Editing a nanobody against a bacterial protein-glutamate O-methyltransferase

The starting design is a 112-residue nanobody that lies across strands and a helix of a bacterial protein-glutamate O-methyltransferase. Every structure and binding effect described here is computed rather than measured.

Target sequence: MFTKLYYDILTDLIYKNTGIVFDEKKKYFVENRVKEHMEELGISSLKEYIYRLKVDKNVLKDFISKITVNETYFYREYYHLKALARLVQTENFGYPVKVLSIPCSTGEEPYSIAIVLNEVLENPLKFEVVGVDIDRNALERAKEGIYGKRSVSKLPSEYLEKYFDETPDGRWRVKEILRRRVRFYEGNILDRLFMKGLGTFHYVFCKNLLIYFDDRARMQAINNLYDIMADGGYLFLGHAESVSRSSSLFEPVKIEGTILYRKAVEEEEDEW

Starting nanobody: EVQLVESGGGLVQAGGSLRLSCVASGINISRNGMAWYRQPPGNERDWVATIFFGFLSYADSVKGRFTVSRDNAKNTLYLQMNSLEPEDTATYYCWDLDDRIWGQGTLVTVSS

In silico complex, binder last:
Amino acid sequence: MFTKLYYDILTDLIYKNTGIVFDEKKKYFVENRVKEHMEELGISSLKEYIYRLKVDKNVLKDFISKITVNETYFYREYYHLKALARLVQTENFGYPVKVLSIPCSTGEEPYSIAIVLNEVLENPLKFEVVGVDIDRNALERAKEGIYGKRSVSKLPSEYLEKYFDETPDGRWRVKEILRRRVRFYEGNILDRLFMKGLGTFHYVFCKNLLIYFDDRARMQAINNLYDIMADGGYLFLGHAESVSRSSSLFEPVKIEGTILYRKAVEEEEDEW
Amino acid sequence: EVQLVESGGGLVQAGGSLRLSCVASGINISRNGMAWYRQPPGNERDWVATIFFGFLSYADSVKGRFTVSRDNAKNTLYLQMNSLEPEDTATYYCWDLDDRIWGQGTLVTVSS
């Protein structure tokens, strides 16, 4: 389906808009998503499709949404949630406890964080959770907060009963008590001005994103995360991710059997 | 059409106070994340303050001097600026995080 020329054009558009690098191993994935989107638009020519991507911002945003991976579920990587629960009880950042989930995908992680925080703090007014993603369509689903059986299958049944309303079609909607405490924004981790505008966070979950960046974009993302974190705040990364090249910015800390990254105190000299 | 219109800027002496307003039309900002940014002459735009519901954040350079607030009945965001310094001279912009729109800006000049 794709010539090397058209594939290079598409991956360049993705990189310019997201910072994400697609290599030749991902060609099949991109081709399938483009075919799907072209069918939805009623476009049979790849040349016309690429033109539409360049001139129509809504088509471009839908394309970006099509090429993002949204495979997630409630209570994914539960050891991080346990670590958060412990830290919230032992650290004193004041209230509300502020948590960022980036990327947040369809919202399962932000809502899982909200469940944990409400259980530990026993007051929804004591926390705020912000979810950020570039995928506009995933964010619309996150704002609705309606999930199928597969998404909630690992959630303890008592929390499913406590925090969700069953819909007529057999799905589950997150209750208002949690939805009021979780905010969703479209944005790019590489956009420094956007990131600063989110304010400051005590805990940041940035899982399964940094592995897709080249070295320059990865360092930019890490710097942007550092700048929005409170002093002594904690960064949660995915299993295969590390900020070892940024050890001057973050101190690795073992909590609940997992490694987290604490924002390093940079002041080394006393001045008057 | 969705618009953010800032006002309340002007010339003020060091140590003085100003209150900036950002009036929103075409959208309801009561549930939106809202922020103030500023652009000093010859410099890049930089962040000042953010408000989500009651969650407030301030840049270190303005903490204790500036207060962000909103009046949901007037659909208006405010920035109260006290103890102004010449370094606060800038064009101030309102930003809506939810709808991703900027206001046109209002100029604040602080004379020594």
């Amino acid at each position: 389906m794709f010539t090397k020329l058209y594939y290079d054009i598409l991956t360049d558009l993705i990189y310019k808009n997201t910072g994400i690098v697609f290599d030749e191993k991902k060609k099949y994935f991109v081709e399938n998503r483009v075919k799907e989107h072209m069918e939805e638009l009623g476009i049979s020519s790849l040349k016309e499709y690429i033109y539409r991507l360049k001139v129509d911002k809504n088509v471009l945003k839908d394309f970006i949404s099509k090429i993002t991976v949204n495979e997630t579920y409630f209570y994914r990587e539960y050891y991080h949630l346990k670590a958060l629960a412990r830290l919230v009880q032992t650290e004193n950042f004041g209230y509300p406890v502020k948590v960022l989930s980036i990327p947040c995908s369809t919202g399962e992680e932000p809502y899982s964080i909200a469940i944990v925080l409400n259980e530990v703090l026993e007051n929804p007014l004591k926390f705020e959770v912000v979810g950020v993603d570039i995928d506009r369509n995933a964010l619309e689903r996150a704002k609705e907060g309606i999930y199928g059986k597969r998404s909630v299958s690992k959630l303890p049944s008592e929390y499913l009963e406590k925090y969700f309303d069953e819909t007529p079609d057999g799905r589950w909607r997150v209750k208002e008590i949690l939805r009021r405490r979780v905010r969703f924004y479209e944005g790019n981790i590489l956009d420094r001005l956007f990131m600063k505008g989110l304010g400051t966070f005590h805990y940041v979950f940035c899982k399964n994103l940094l592995i897709y960046f080249d070295d320059r974009a990865r360092m930019q993302a890490i710097n942007n995360l550092y700048d929005i974190m409170a002093d002594g705040g904690y960064l949660f990364l995915g299993h295969a991710e590390s900020v070892s090249r940024s050890s001057s910015l973050f101190e690795p800390v073992k909590i609940e059997g997992t490694i987290l990254y604490r924002k390093a105190v940079e002041e080394e000299e006393d001045e008057w | 059409e969705v618009q953010l219109v800032e006002s309340g800027g002007g010339l003020v002496q060091a140590g003085g106070s100003l209150r900036l307003s950002c009036v929103a039309s075409g959208i309801n900002i009561s549930r939106n994340g809202m922020a103030w940014y500023r652009q000093p002459p010859g410099n890049e735009r930089d962040w000042v303050a953010t408000i989500f519901f009651g969650f407030l954040s301030y840049a270190d350079s303005v903490k204790g001097r500036f207060t962000v607030s909103r009046d949901n009945a007037k659909n208006t965001l405010y920035l109260q600026m006290n103890s102004l310094e010449p370094e606060d001279t800038a064009t101030y912009y309102c930003w809506d995080l939810d709808d991703r729109i900027w206001g046109q800006g209002t100029l604040v000049t602080v004379s020594s």

Numbering is sequential along each chain, with no antibody scheme. The nanobody's framework residues Tyr37, Arg45 and Trp47 cover the target stretch from Leu193 to Gly199. In CDR2, Thr50 and Ser57 hydrogen-bond to the target backbone at Gly197 and Thr200, respectively. The binder's Phe52, Leu97 and Asp98 gather around target Tyr185, and Arg100 in CDR3 forms a salt bridge with target Glu186. Each trial edits the best design so far, called the baseline.

A35G/S57D/L97S, compared with the starting baseline, is predicted to reduce affinity sharply. The nanobody adopts a different pose, in which position 57 leaves target Gly199 and Thr200 for a hydrogen bond to Tyr78 and a salt bridge with Lys82. Binder Ser97 loses leucine's hold on target Tyr185 and Leu198, and Gly35 makes no lasting contact. Losing that hydrophobic packing may help dislodge the binder.

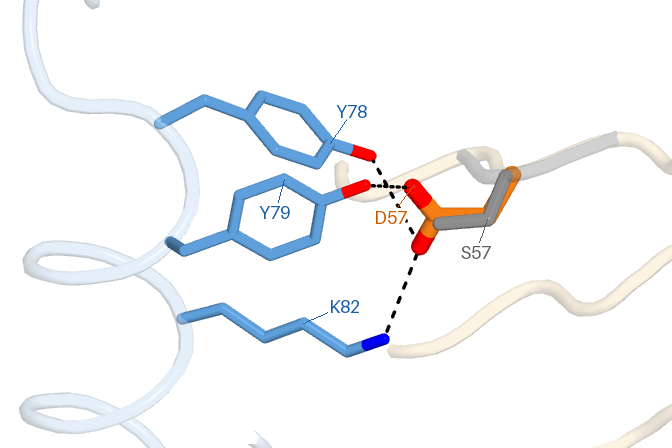
S57D near target Tyr78, Tyr79 and Lys82, with the old binder overlaid on the new pose, the old side chain gray, the new one orange and target residues blue. In every panel, a dashed line is a polar contact in that particular model; only those that persist from model to model count as bonds in the text.

The bottom line on G33S/S57I is much poorer predicted binding. Binder Gly33 had grazed target Tyr185, and isoleucine lacks the hydroxyl that Ser57 offers beside target Thr200. The variant cannot be placed reliably, so its contacts are unknown.

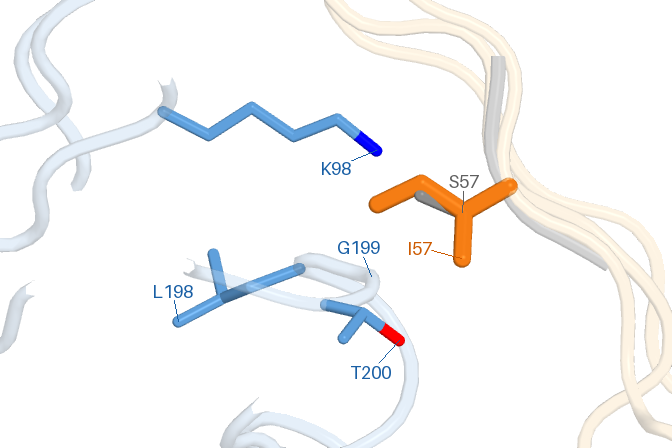
S57I, overlaid on the baseline pose, beside target Lys98, Gly199 and Thr200.

T50L/D98A/R100Q falls far short of the baseline in modelled binding. No dependable pose emerges. The edits remove the binder's hydroxyl near target Gly197, shorten a side chain against Tyr185 and neutralize the partner of Glu186. Any of these could contribute.

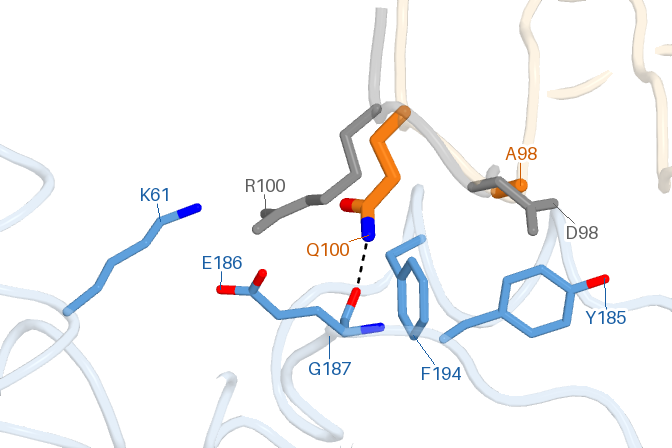
R100Q and D98A with target Tyr185, Glu186 and Phe194.

Set against the baseline, R31N/T50R/F55Y is predicted to be a far inferior binder. Its placement is again uncertain. Removing binder Arg31 should ease repulsion from target Arg180, but a long arginine may not fit where Thr50 met the target backbone. Tyr55 also adds a hydroxyl to a ring that lay against target Pro96, Lys98 and Glu128.

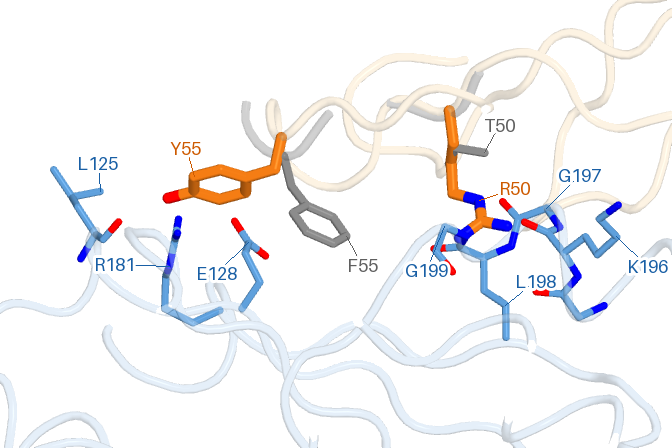
F55Y and T50R, overlaid on the baseline pose, with target Glu128, Arg181 and Gly197.

Introduce R31L/L56I/D98G and you get little shift in predicted binding. The repulsion from target Arg180 disappears, while binder Gly98 only brushes target Tyr185 and position 56 stays peripheral. The binder's Trp95 and Arg100 reach target Phe194, and the arginine also pairs with target Asp191. Gains and losses may cancel, and the edits are not kept.

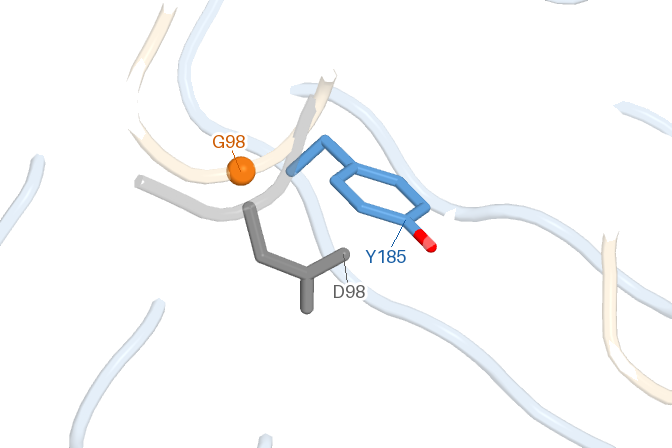
D98G beside target Tyr185.

G33N/L56F/S57T is expected to weaken affinity greatly relative to the baseline. All three binder residues grow, near target Tyr185, Lys98 and Gly199, respectively. Threonine retains a hydroxyl but adds a branch, so crowding is plausible, though there is no trustworthy pose to confirm it.

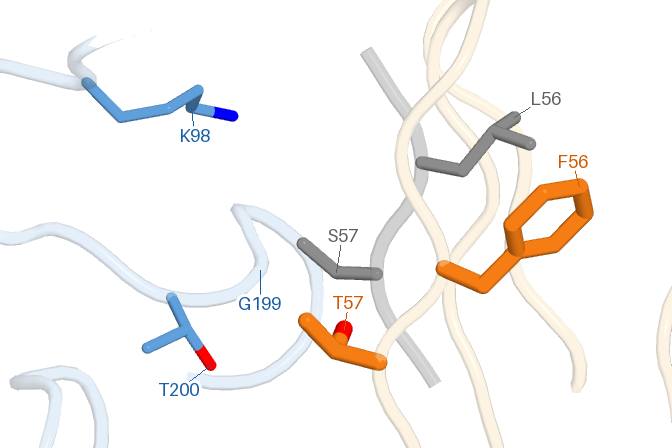
S57T and L56F with target Lys98, Gly199 and Thr200.

For D98M/R100H, the verdict is essentially unchanged predicted binding. Binder Met98 rests against target Tyr185 as aspartate did. His100 trades the salt bridge for a hydrogen bond to the backbone of target Glu186 and, along with binder Trp95, meets target Phe194. The salt bridge thus looks replaceable. The starting design remains the baseline.

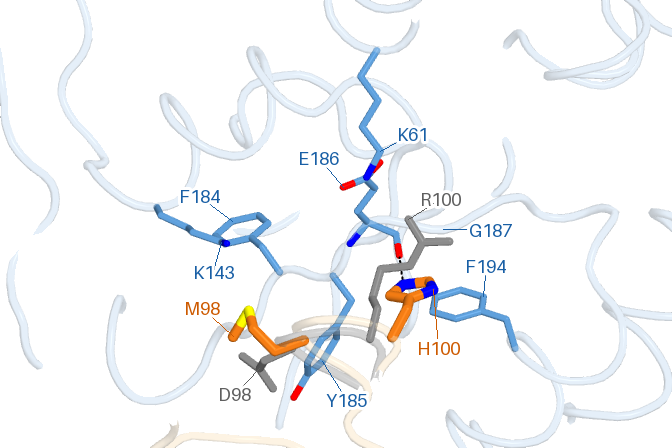
R100H and D98M with target Tyr185, Glu186 and Phe194.

G54S/F55S/R100K outperforms the baseline in computed binding. Gly54 had no stable contact and Phe55 offered only packing, but both serines now hydrogen-bond to target Glu128. Small hydroxyl groups suit a carboxylate, which may explain the gain, although no edit is isolated. Binder Lys100 bonds to the backbone of target Glu186 in place of the salt bridge, and Ser57 gains a hydrogen bond to target Lys98. All three edits carry forward.

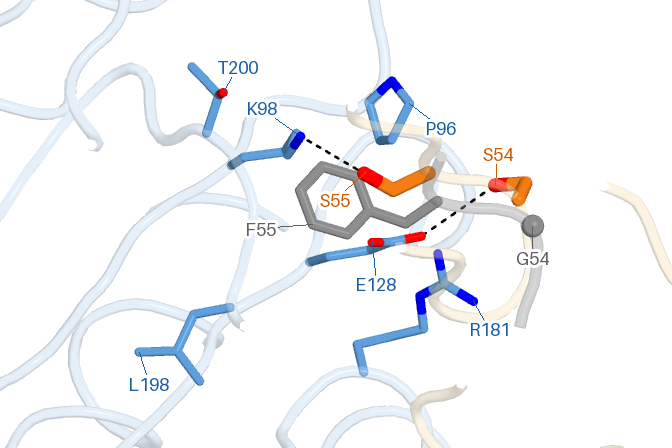
F55S and G54S with target Pro96, Lys98 and Glu128.

When S57N/K100N is compared with this new baseline, its predicted binding is far weaker. Binder Asn57 still reaches target Lys98 and Gly199 but loses the bond to Thr200. Asn100, perhaps too short, lets go of target Glu186, and binder Leu97 slips off target Leu198. Losing backbone anchors at separate sites together is a likely cause.

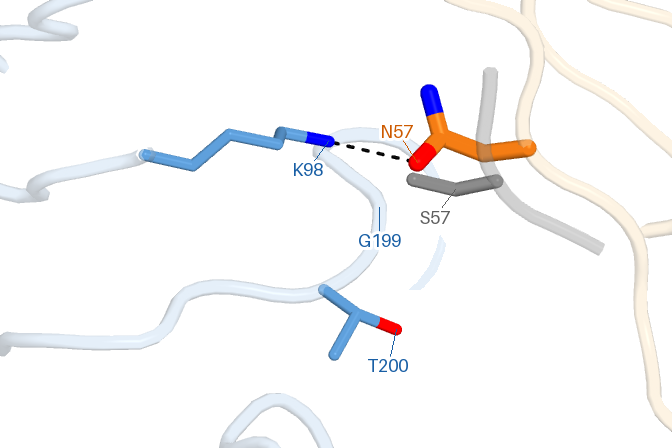
S57N with target Lys98, Gly199 and Thr200.

Make the edits F52V/S54V/S57R and modelled binding stays about level. The valines give up close packing with target Tyr185 and Leu198 and a hydrogen bond to Glu128. Binder Arg57 may compensate: despite approaching the positive target Lys98, it forms a salt bridge with Glu128 and bonds to the backbone of Leu198. The baseline stands.

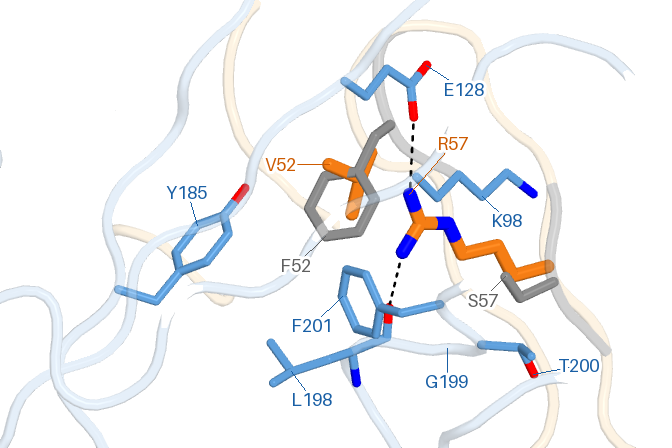
S57R and F52V with target Lys98, Glu128, Tyr185 and Leu198.

F52W/S57R is predicted to lower affinity far below the baseline's. Binder Arg57 again pairs with target Glu128, while Trp52 lies against target Val130 and Leu198, abandoning Tyr185. Since the previous trial tolerated both the arginine and a weakened Tyr185 contact, the trouble may be tryptophan's bulk, alone or combined with arginine's.

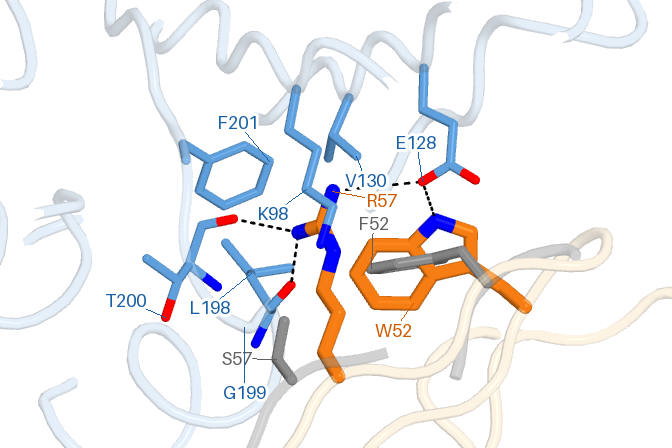
S57R and F52W with target Lys98, Glu128, Val130 and Leu198.

The upshot of R31W/S57H is much poorer computed binding. Binder His57 keeps serine's hydrogen-bond partners and adds packing against target Lys98 and Thr200. Position 31 goes from skimming target Arg183 to bonding with it through the binder's backbone. These contacts do not explain the drop.

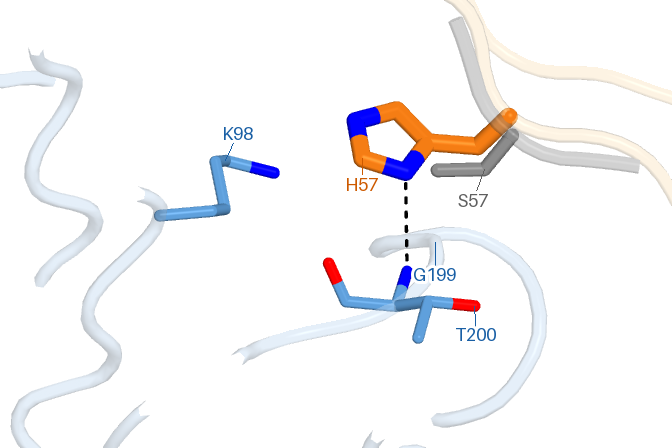
S57H with target Lys98, Gly199 and Thr200.

F52L/D98N ranks above the baseline in predicted binding. Both new side chains stay against target Tyr185, although Leu52 loses phenylalanine's contact with target Leu198 and Asn98 loses the hydrogen bond that the baseline's aspartate made to the tyrosine. Binder Phe53 gains contact with target Val182. A smaller residue at 52 might let CDR2 settle differently, but with other contacts lost too, the cause is unclear. Both edits are kept.

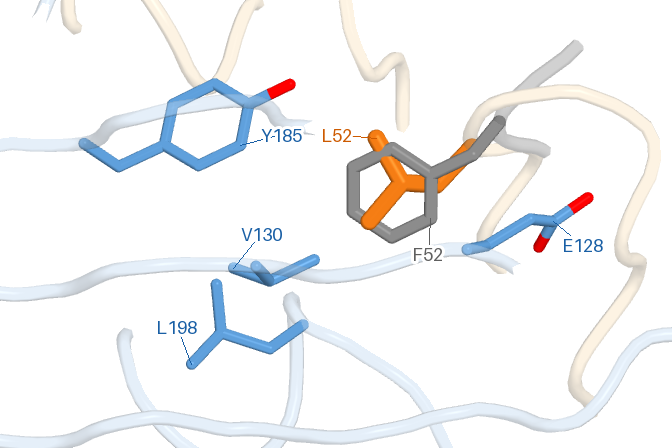
F52L with target Glu128, Val130, Tyr185 and Leu198.

Held up against the updated baseline, N32E/S57N is practically indistinguishable in modelled binding. Binder position 32 remains marginal, and Asn57 again loses the bond to target Thr200. A salt bridge from binder Asp46 to target Lys196 and a hydrogen bond from binder Asn98 to target Lys143 may offset this. The earlier S57N/K100N drop may therefore owe more to K100N, though the backgrounds differ. Neither edit is adopted.

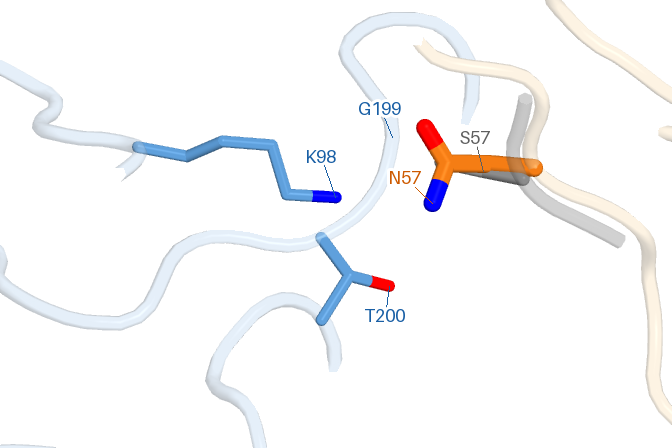
S57N beside target Lys98, Gly199 and Thr200.

Bring in R31D/T50E/S57T and predicted binding declines steeply. No reliable pose is found. Binder Arg31 had little contact to lose, but Glu50 would put a negative charge where threonine bonded to the backbone of target Gly197. That seems a poor match, though the branched Thr57 could also contribute.

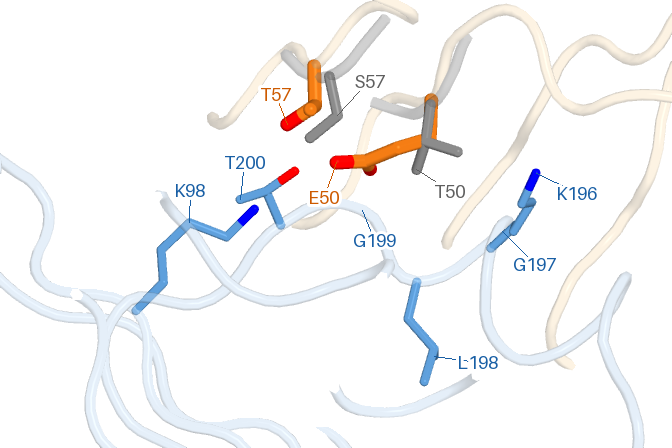
T50E and S57T, overlaid on the baseline pose, with target Gly197, Gly199 and Thr200.

The best design overall carries F52L/G54S/F55S/D98N/R100K, and is predicted to bind far better than the start, with a confidently modelled interface.

Final nanobody: EVQLVESGGGLVQAGGSLRLSCVASGINISRNGMAWYRQPPGNERDWVATILFSSLSYADSVKGRFTVSRDNAKNTLYLQMNSLEPEDTATYYCWDLNDKIWGQGTLVTVSS

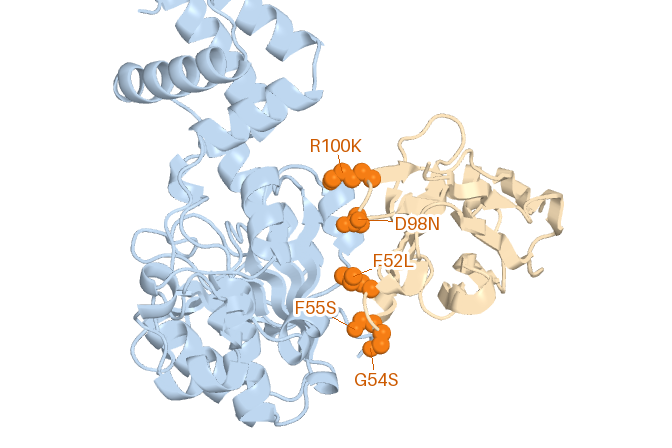
The final complex, with the target pale blue, the binder pale orange and side chains that differ from the start as orange spheres.

The predictions favor a binder that surrounds target Tyr185 with moderately sized, uncharged side chains, here Leu52, Leu97 and Asn98. They favor small hydrogen-bond donors at binder positions 54 and 55, facing target Glu128, and a residue at 100 that reaches target Glu186, as lysine, arginine and histidine do. The binder's unedited Tyr37, Arg45, Trp47 and Trp95 supply broad contact with the target helix around Leu193 to Gly197, while its Phe53 lies across target Arg181 to Arg183.

The predictions also favor keeping the binder's Gly33, Thr50 and Ser57 small. Every variant enlarging 33 or 50 lacks a reliable pose, and 57 accepts asparagine or arginine only in some combinations. Tryptophan at 52, serine at 97 and an amide at 100 also look best avoided, although each was tried only alongside other edits.